User: How can an antibody grip a surface that mixes exposed glutamates, an arginine and a small hydrophobic patch? The target is an archaeal flavin reductase like domain-containing protein.

Target: MIWEIIKRRDLYRSVLVSVRAPIIVLGQEEVRDNVGVVHWHMPASLEPVKYAISVRSDDSIKNMISRAGNFVVNFVGYEYRNHVLACENEDGLFVDIFEFLGFTKKNSIIIESPRIKEAKVFLECEVEQEFDSGDHTIFIGKVVGP

Starting antibody Fv: VH: QVQLQESGPGLVAPSQSLSITCTVSGFSLTRYRMNWVRQPPGKGLEWLGMINQSGYTSYNSALKSRLSISKDNSKSQVFLKMNSLHTDDTARYYCARMDKLSLDYWGQGTTLTVSS VL: DIVLTQSPASLSASVGETVTITCRASGNINDDLAWYQQKQGKSPQLLVYYALLLEDGVPSRFSGSGSGTQYSLKINSLQPDDFGSYYCQHGTNTQITFGGGTKLEIK

In silico complex, binder last:
């Protein structure tokens, strides 16, 4: 429900963004998952439904979102605040970042990027716009699921 | 088997408009970004614009005011329109499929000559 | 906007030689760089993506290298079929830019 998305923005200061994308490891393509905390996020359109995130341009997740062309916005409850803090304090790529953070990885319905099972709401986003805003990159995604 | 083929008018007078059609097969336009690229005789490649899976378009900023890209997913066709043609627009025009931020399949191109 | 500066603009070489073409980006592009070969009168063909990875069917005598803002395409043991023009390219979900090209001619 679109009004639920707007209400969720007001209730959540930070979201967890998850993505699956190829990275280069030792000269070879490897597909990896990543999760990052995003503080700057907002609804971007009601029809069609779009969501915007602003990520640091030097964060590894930024390049992964660019390569994937999609991402998931996960809205987790306050009971997971310590998981969010752990995610914010980590700056490395992991073989299984979901297990490291204590989240359960689930397949998304439409896009390839995985979602967090423990999220109260998740938005599957297809990137439409990507542009620099100083030291951050803004992604505007069309919500394609659920 | 992935195929792309451009078709256009060949010769157009200055100040008129161009319409080129790219017909694709072997993949769905709902799964890939599509791009238009041109090449003036004896010169390099110039990106014109792209259309994403959902129909959102982005353009070369220098040409944006004259360009329009659209598609018809059911016909497997991508369209390029360019207004207010100049002789400098004489070029071979390509459509290309985007994957992994690269252009993995190209059409054969169609030549546009702008001459009075 | 990222600008790609490709060098040299033209290059003459003999069959069997090894050549290197360079591409410099105006800012960090995080290995999102492709290389294309265009033979006279033909469409460009993708050789390398993600700066380092060969497209299927491309001979192993081609190799890409570099990182950050500096990238190269190396062609070992040139064959007659390798002569033509070469382009580097950077792309995002909303923009593509090409280098100015390198014409590789038979000596």
């Amino acid at each position: 429900m679109i009004w639920e998305i707007i209400k969720r923005r007001d209730l959540y200061r930070s979201v967890l963004v998850s993505v699956r994308a190829p990275i280069i490891v030792l000269g070879q393509e490897e597909v990896r998952d990543n999760v990052g905390v995003v503080h700057w996020h907002m609804p971007a359109s009601l029809e069609p439904v779009k969501y915007a995130i602003s990520v640091r341009s030097d964060d590894s997740i930024k390049n992964m979102i660019s390569r994937a062309g999609n991402f998931v916005v996960n809205f987790v409850g306050y009971e997971y605040r310590n998981h969010v803090l752990a995610c914010e304090n980590e700056d490395g790529l992991f073989v299984d970042i979901f297990e490291f953070l204590g989240f359960t990885k689930k397949n998304s319905i439409i896009i390839e990027s995985p979602r967090i099972k423990e999220a109260k709401v998740f938005l599957e986003c297809e990137v439409e716009q990507e542009f620099d805003s100083g030291d951050h990159t803004i992604f505007i995604g069309k919500v394609v699921g659920p | 088997q992935v195929q792309l083929q451009e078709s256009g008018p060949g010769l157009v007078a200055p100040s008129q408009s161009l319409s080129i059609t790219c017909t694709v097969s072997g993949f769905s336009l709902t799964r890939y970004r599509m791009n238009w690229v041109r090449q003036p005789p004896g010169k390099g490649l110039e990106w014109l614009g792209m259309i994403n899976q959902s129909g959102y378009t982005s353009y070369n900023s220098a040409l944006k005011s004259r360009l329009s890209i659209s598609k018809d997913n059911s016909k497997s066709q991508v369209f390029l329109k360019m207004n207010s043609l100049h002789t400098d627009d004489t070029a071979r025009y390509y459509c290309a499929r985007m994957d992994k931020l690269s252009l993995d399949y190209w059409g054969q191109g169609t030549t546009l000559t702008v001459s009075s | 906007d990222i600008v790609l500066t490709q060098s040299p603009a033209s290059l003459s070489a003999s069959v069997g030689e090894t050549v290197t073409i360079t591409c410099r980006a105006s800012g960090n592009i995080n290995d999102d760089l492709a290389w294309y070969q265009q033979k006279q009168g033909k469409s460009p063909q993708l050789l390398v993506y993600y700066a380092l990875l060969l497209e299927d069917g491309v001979p192993s005598r081609f190799s890409g290298s570099g990182s950050g803002t500096q990238y190269s395409l190396k062609i070992n043991s040139l064959q007659p079929d390798d002569f033509g023009s070469y382009y580097c390219q950077h792309g995002t979900n909303t923009q593509i830019t090409f280098g100015g090209g390198t014409k590789l001619e038979i000596k």

Expert: Burying charges costs them their water, so they generally need polar partners, while nonpolar surface needs close packing. Every structure and binding effect here is computed rather than measured. Numbering is sequential along each chain. Binder residues are marked heavy or light, and all others are the target's.

User: Light Y50 rests against the target's P22, I24 and R67. Does light Y50K weaken the interaction?

Expert: Yes, the predicted interaction weakens. The antibody adopts a different pose, where the lysine touches I109 and hydrogen-bonds to its backbone. A flexible cation probably substitutes poorly for a ring lying beside R67.

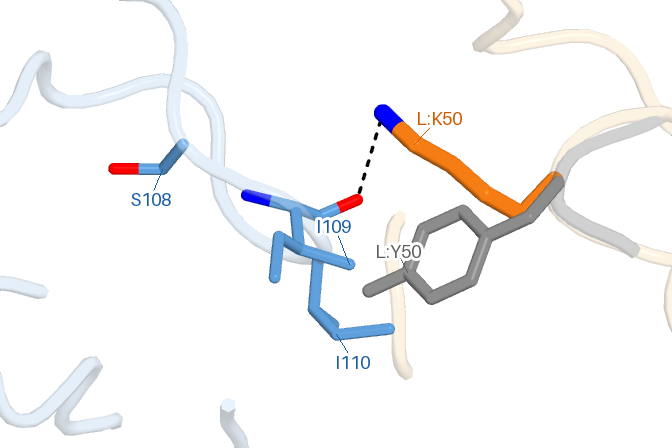
Light Y50K near target S108, I109 and I110, with the old binder overlaid on the new pose, the old side chain gray, the new orange and the target blue. Dashes in these pictures mark polar contacts in a single prediction; the text counts only contacts that most of the models share.

User: Light N30 touches N63 and makes a backbone hydrogen bond with R67. Does light N30D, with light Y50N at the hydrophobic patch, raise, lower or preserve binding?

Expert: It lowers predicted binding sharply, and no reliable pose emerges. Losing the aromatic surface may matter, but the replacements cannot be separated.

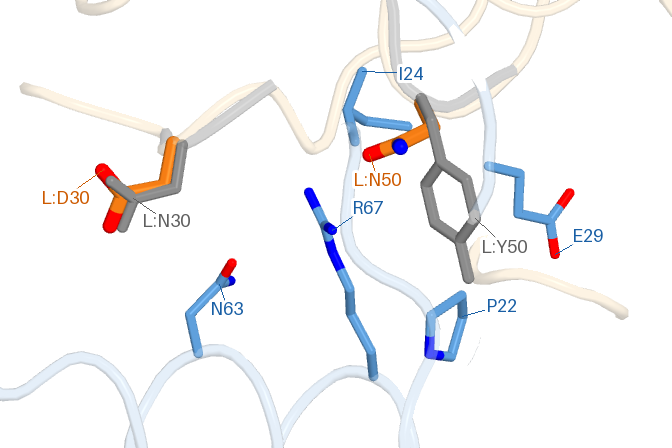
Light N30D and Y50N, overlaid on the earlier pose near target P22, I24, N63 and R67.

User: Light D32 forms a salt bridge with R67, and light T92 grazes E130. Is binding worse or better with light D32L and T92R?

Expert: Far worse, by prediction, with no dependable placement. Leucine cannot pair with R67's charge, a plausible cause, though the bulky new arginine may contribute.

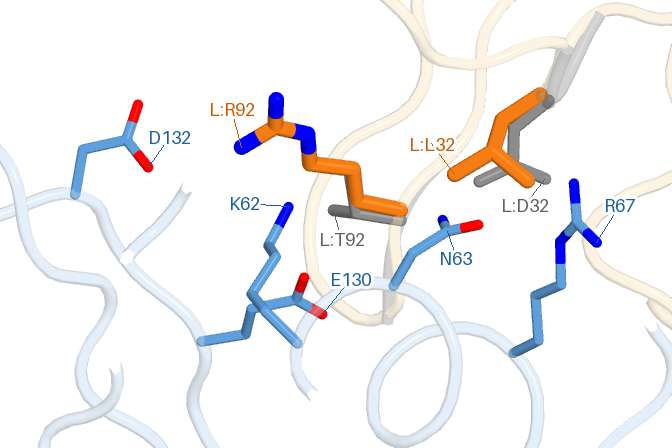
Light D32L and T92R, overlaid on the earlier pose near target R67 and E130.

User: Heavy K100 makes a salt bridge to E29, which light L53 also touches. Are heavy K100L and light L53V likely to reinforce the interaction?

Expert: No, they are expected to undermine it badly. The valine still reaches E29, but the new leucine lies against P22, and light Y49 loses its hydrogen bond to E29. That glutamate is probably left short of polar partners.

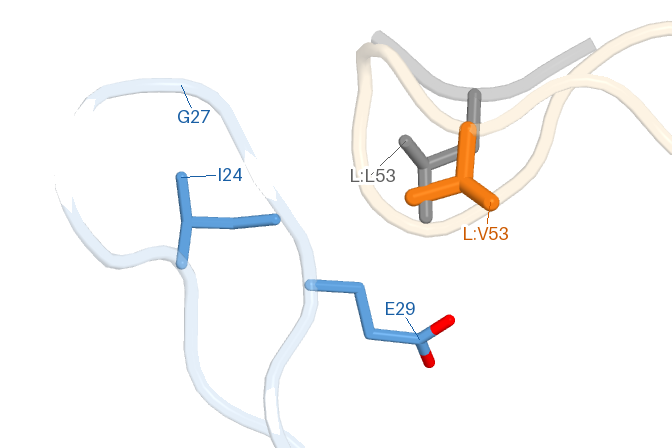
Light L53V with target I24, G27 and E29.

User: Heavy Y56 lies along E128 and Q129, hydrogen-bonding to the latter, and light L52 touches I24. What do heavy Y56N and light L52F do to affinity?

Expert: They lower the computed affinity. The asparagine hydrogen-bonds to E128 and the phenylalanine stays on I24, while light N93 loses its bonds to E130. These contacts do not clearly explain the decline.

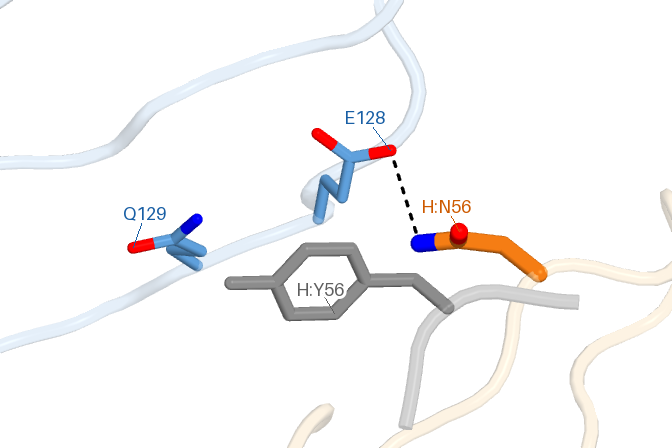
Heavy Y56N with target E128 and Q129.

User: Heavy S54 hydrogen-bonds to E126, and light Y50 covers P22, I24 and R67. Which binds more strongly, a design with heavy S54N and light Y50W or the running best?

Expert: The running best, still the starting design, by a wide predicted margin. The asparagine keeps the E126 bond, while the tryptophan trades I24 for E29. The larger ring may fit the patch poorly, though either replacement could be responsible.

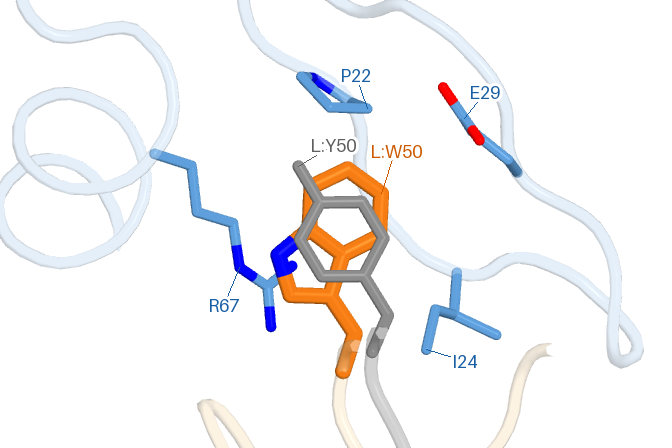
Light Y50W with target P22, I24, E29 and R67.

User: At those same positions, do heavy S54G and light Y50H weaken the interaction?

Expert: Yes, the modelled interaction weakens greatly, and the pose is uncertain. Glycine removes the hydroxyl near E126, and histidine offers a smaller, more polar ring. Both could hurt.

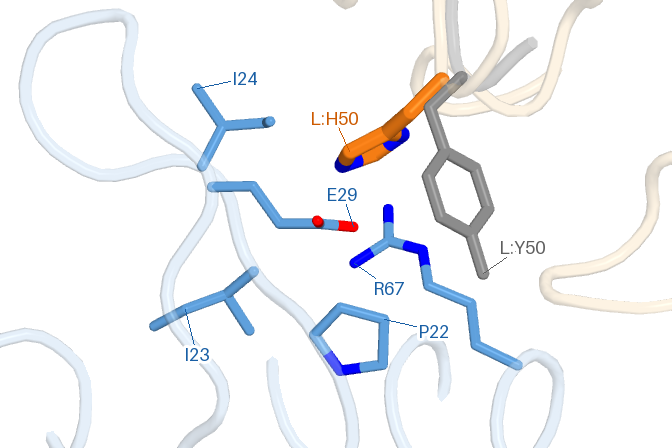
Light Y50H with target P22, I24, E29 and R67.

User: Neither heavy R31 nor heavy S58 touches the target consistently. Do heavy R31K and S58N raise, lower or preserve binding?

Expert: They raise predicted binding, and both are carried forward. The lysine makes no lasting contact, but the asparagine hydrogen-bonds to the backbone of E128, and heavy S54 adds a backbone bond with E126. The longer amide plausibly reaches a strand that serine cannot, although its effect is not isolated.

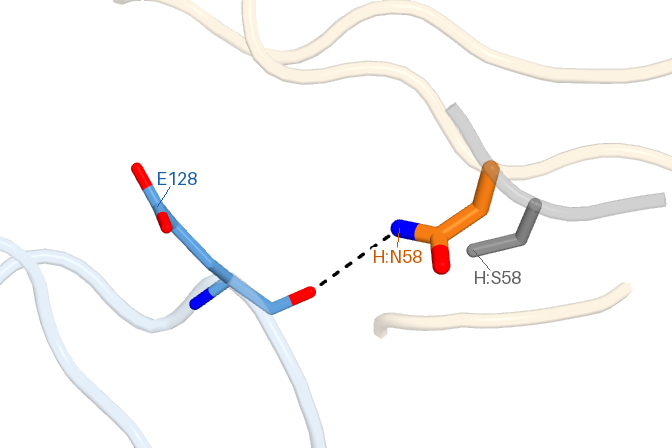
Heavy S58N with target E128.

User: In this new running best, light T94 sits against Q129 and E130. Is light T94Y likely to reinforce the interaction?

Expert: No, it is predicted to undermine it severely. The tyrosine keeps only E130, and backbone-mediated bonds vanish between heavy S54 and E126, heavy N58 and E128, and light N93 and E130. The ring probably wedges the antibody away from this strand.

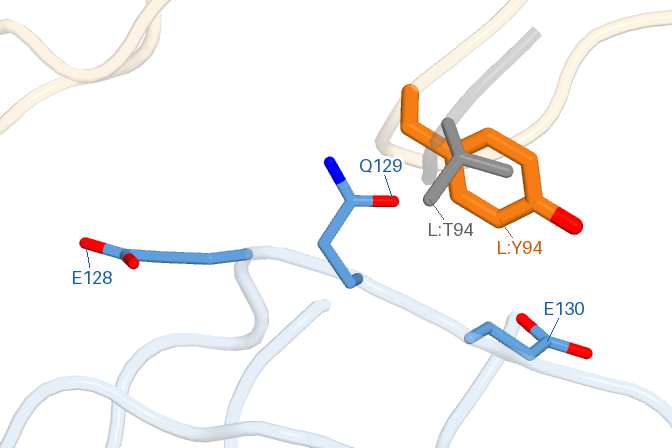
Light T94Y with target V127 through E130.

User: Light N30 has its backbone bond with R67, while light D32 bonds to N63 and pairs with R67's charge. What do light N30D and D32V do to affinity?

Expert: Computed affinity falls steeply. The new aspartate keeps the backbone bond and touches N63, but the valine hardly reaches R67. An acid at light position 30 apparently cannot stand in for the lost salt bridge.

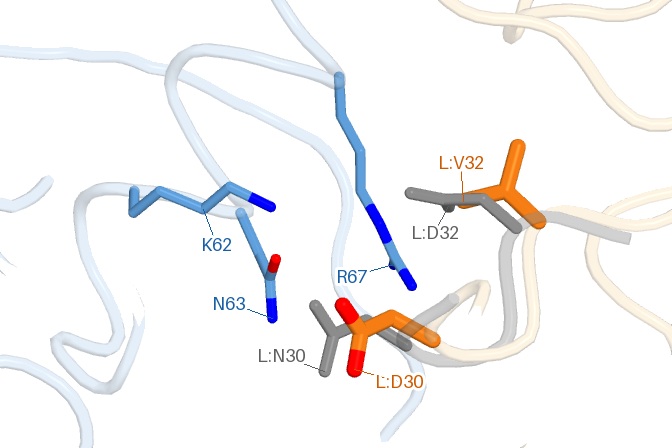
Light N30D and D32V with target K62, N63 and R67.

User: Heavy L101 leans on R67, and light T94 on Q129 and E130. How does a design with heavy L101R and light T94R rank against the running best?

Expert: The running best is predicted to bind far more strongly, and the variant has no convincing pose. One arginine may repel R67, while the other may crowd the strand despite the acids nearby.

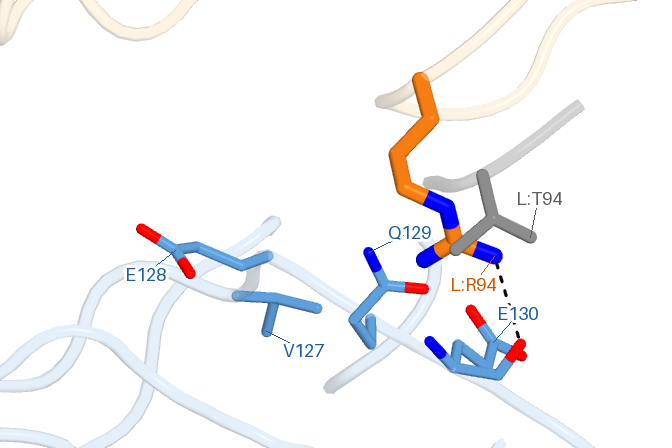
Light T94R with target V127 through E130.

User: Heavy L101 and light Y50 both touch R67, with the tyrosine also on P22 and I24. Do heavy L101Y and light Y50W weaken the interaction?

Expert: Yes, greatly, in the prediction. The new tyrosine hydrogen-bonds to the backbone of S66 and R67, but the tryptophan leaves R67 for E29. Heavy S54 loses its bonds to E126, and heavy Y56 its bond to Q129. The added bulk seems to disturb contacts elsewhere.

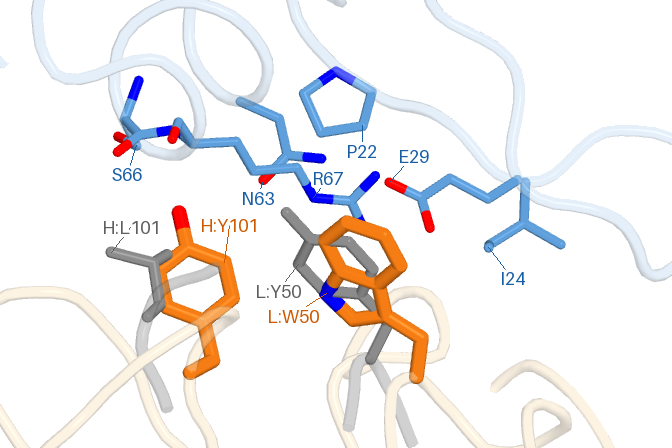
Heavy L101Y and light Y50W with target P22, I24, E29, S66 and R67.

User: Heavy Y56 lies on E128 and bonds to Q129. Light N93 touches V127 and bonds to E130 and the backbone of S66. Do heavy Y56S and light N93A raise, lower or preserve binding?

Expert: They raise modelled binding, and both join the running best. The serine hydrogen-bonds to E128. The alanine gives up E130 but keeps V127 and bonds backbone to backbone with S66. Heavy K100 and light D32 gain packing against their salt-bridge partners, suggesting that the smaller side chains together let the antibody settle closer.

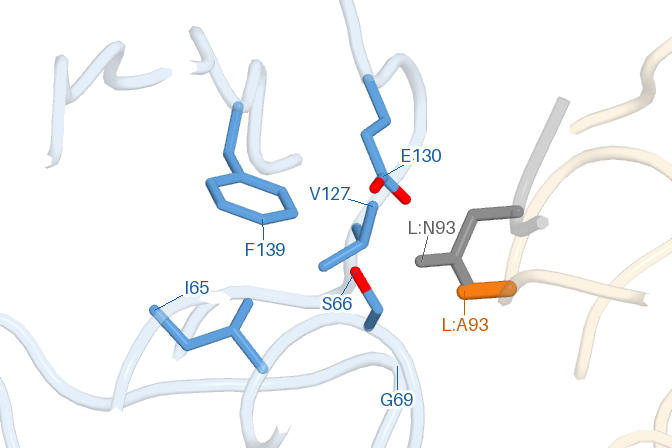
Light N93A with target S66, G69, V127 and E130.

User: Light T94 now contacts E128 and Q129. Is binding worse or better with light T94S?

Expert: Better, by prediction, so it is kept. The serine only brushes E128 through E130, but heavy R33 and heavy N52 gain hydrogen bonds to the backbone of V127, and heavy S54 gains one to K142. Removing a methyl group probably lets the heavy chain approach the strand, consistent with the cost of tyrosine here.

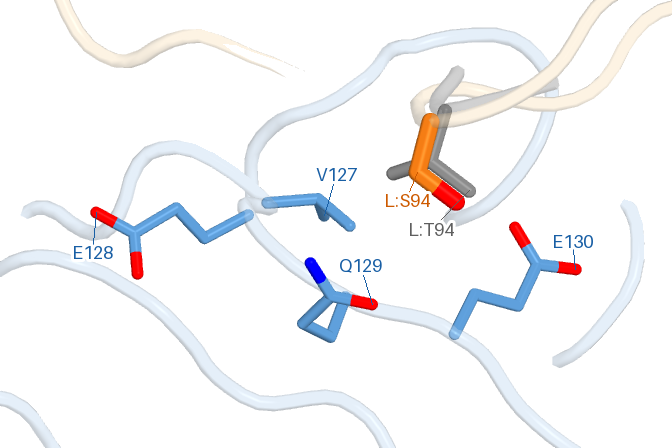
Light T94S with target V127 through E130.

User: Heavy R33 bonds to the backbone of G69 and V127, and light D32 holds N63 and R67. Are heavy R33K and light D32S likely to reinforce the interaction?

Expert: No, a large loss is expected. The lysine scarcely reaches G69 and V127, the serine has no stable contact, and light N30 loses its bond with R67. Lysine probably cannot span two backbone groups as arginine does, and serine lacks the charge, but their shares of the loss are unknown.

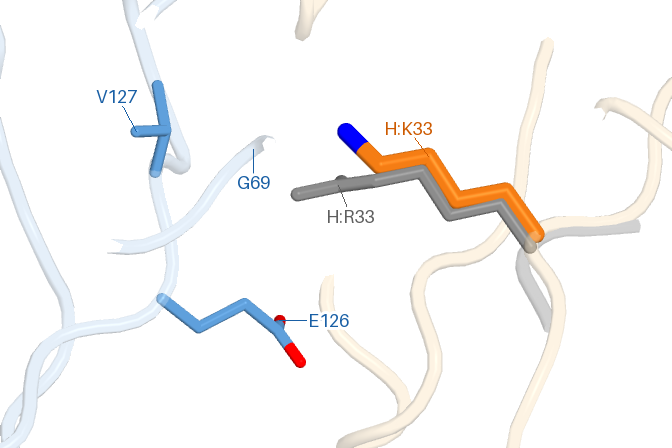
Heavy R33K with target G69, E126 and V127.

User: Which design is best overall?

Expert: The one carrying heavy R31K, Y56S and S58N with light N93A and T94S. It is predicted to bind far better than the start, with a confidently modelled interface.

Final design: VH: QVQLQESGPGLVAPSQSLSITCTVSGFSLTKYRMNWVRQPPGKGLEWLGMINQSGSTNYNSALKSRLSISKDNSKSQVFLKMNSLHTDDTARYYCARMDKLSLDYWGQGTTLTVSS VL: DIVLTQSPASLSASVGETVTITCRASGNINDDLAWYQQKQGKSPQLLVYYALLLEDGVPSRFSGSGSGTQYSLKINSLQPDDFGSYYCQHGTASQITFGGGTKLEIK

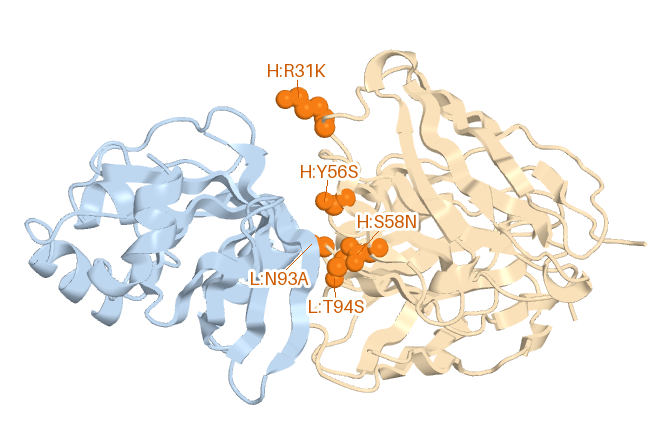
The final complex, with the target pale blue, the binder pale orange and side chains that differ from the start as orange spheres.

User: What does this target want from a binder?

Expert: The predictions favor opposite charges at two anchors: light D32 against R67, and heavy K100, supported by light Y49, against E29. They favor tyrosine at light 50 over P22, I24 and R67, with leucine at heavy 101 also against R67.

Along the strand from E126 to E130, they favor hydrogen bonds from heavy R33, N52, S54, S56 and N58, several to the target's backbone, with small side chains at light 93 and 94 apparently making room. They disfavor bulk at light 94, any of the tried substitutes for light Y50, and designs that remove a salt bridge or enlarge heavy L101, though much of that evidence comes from paired replacements.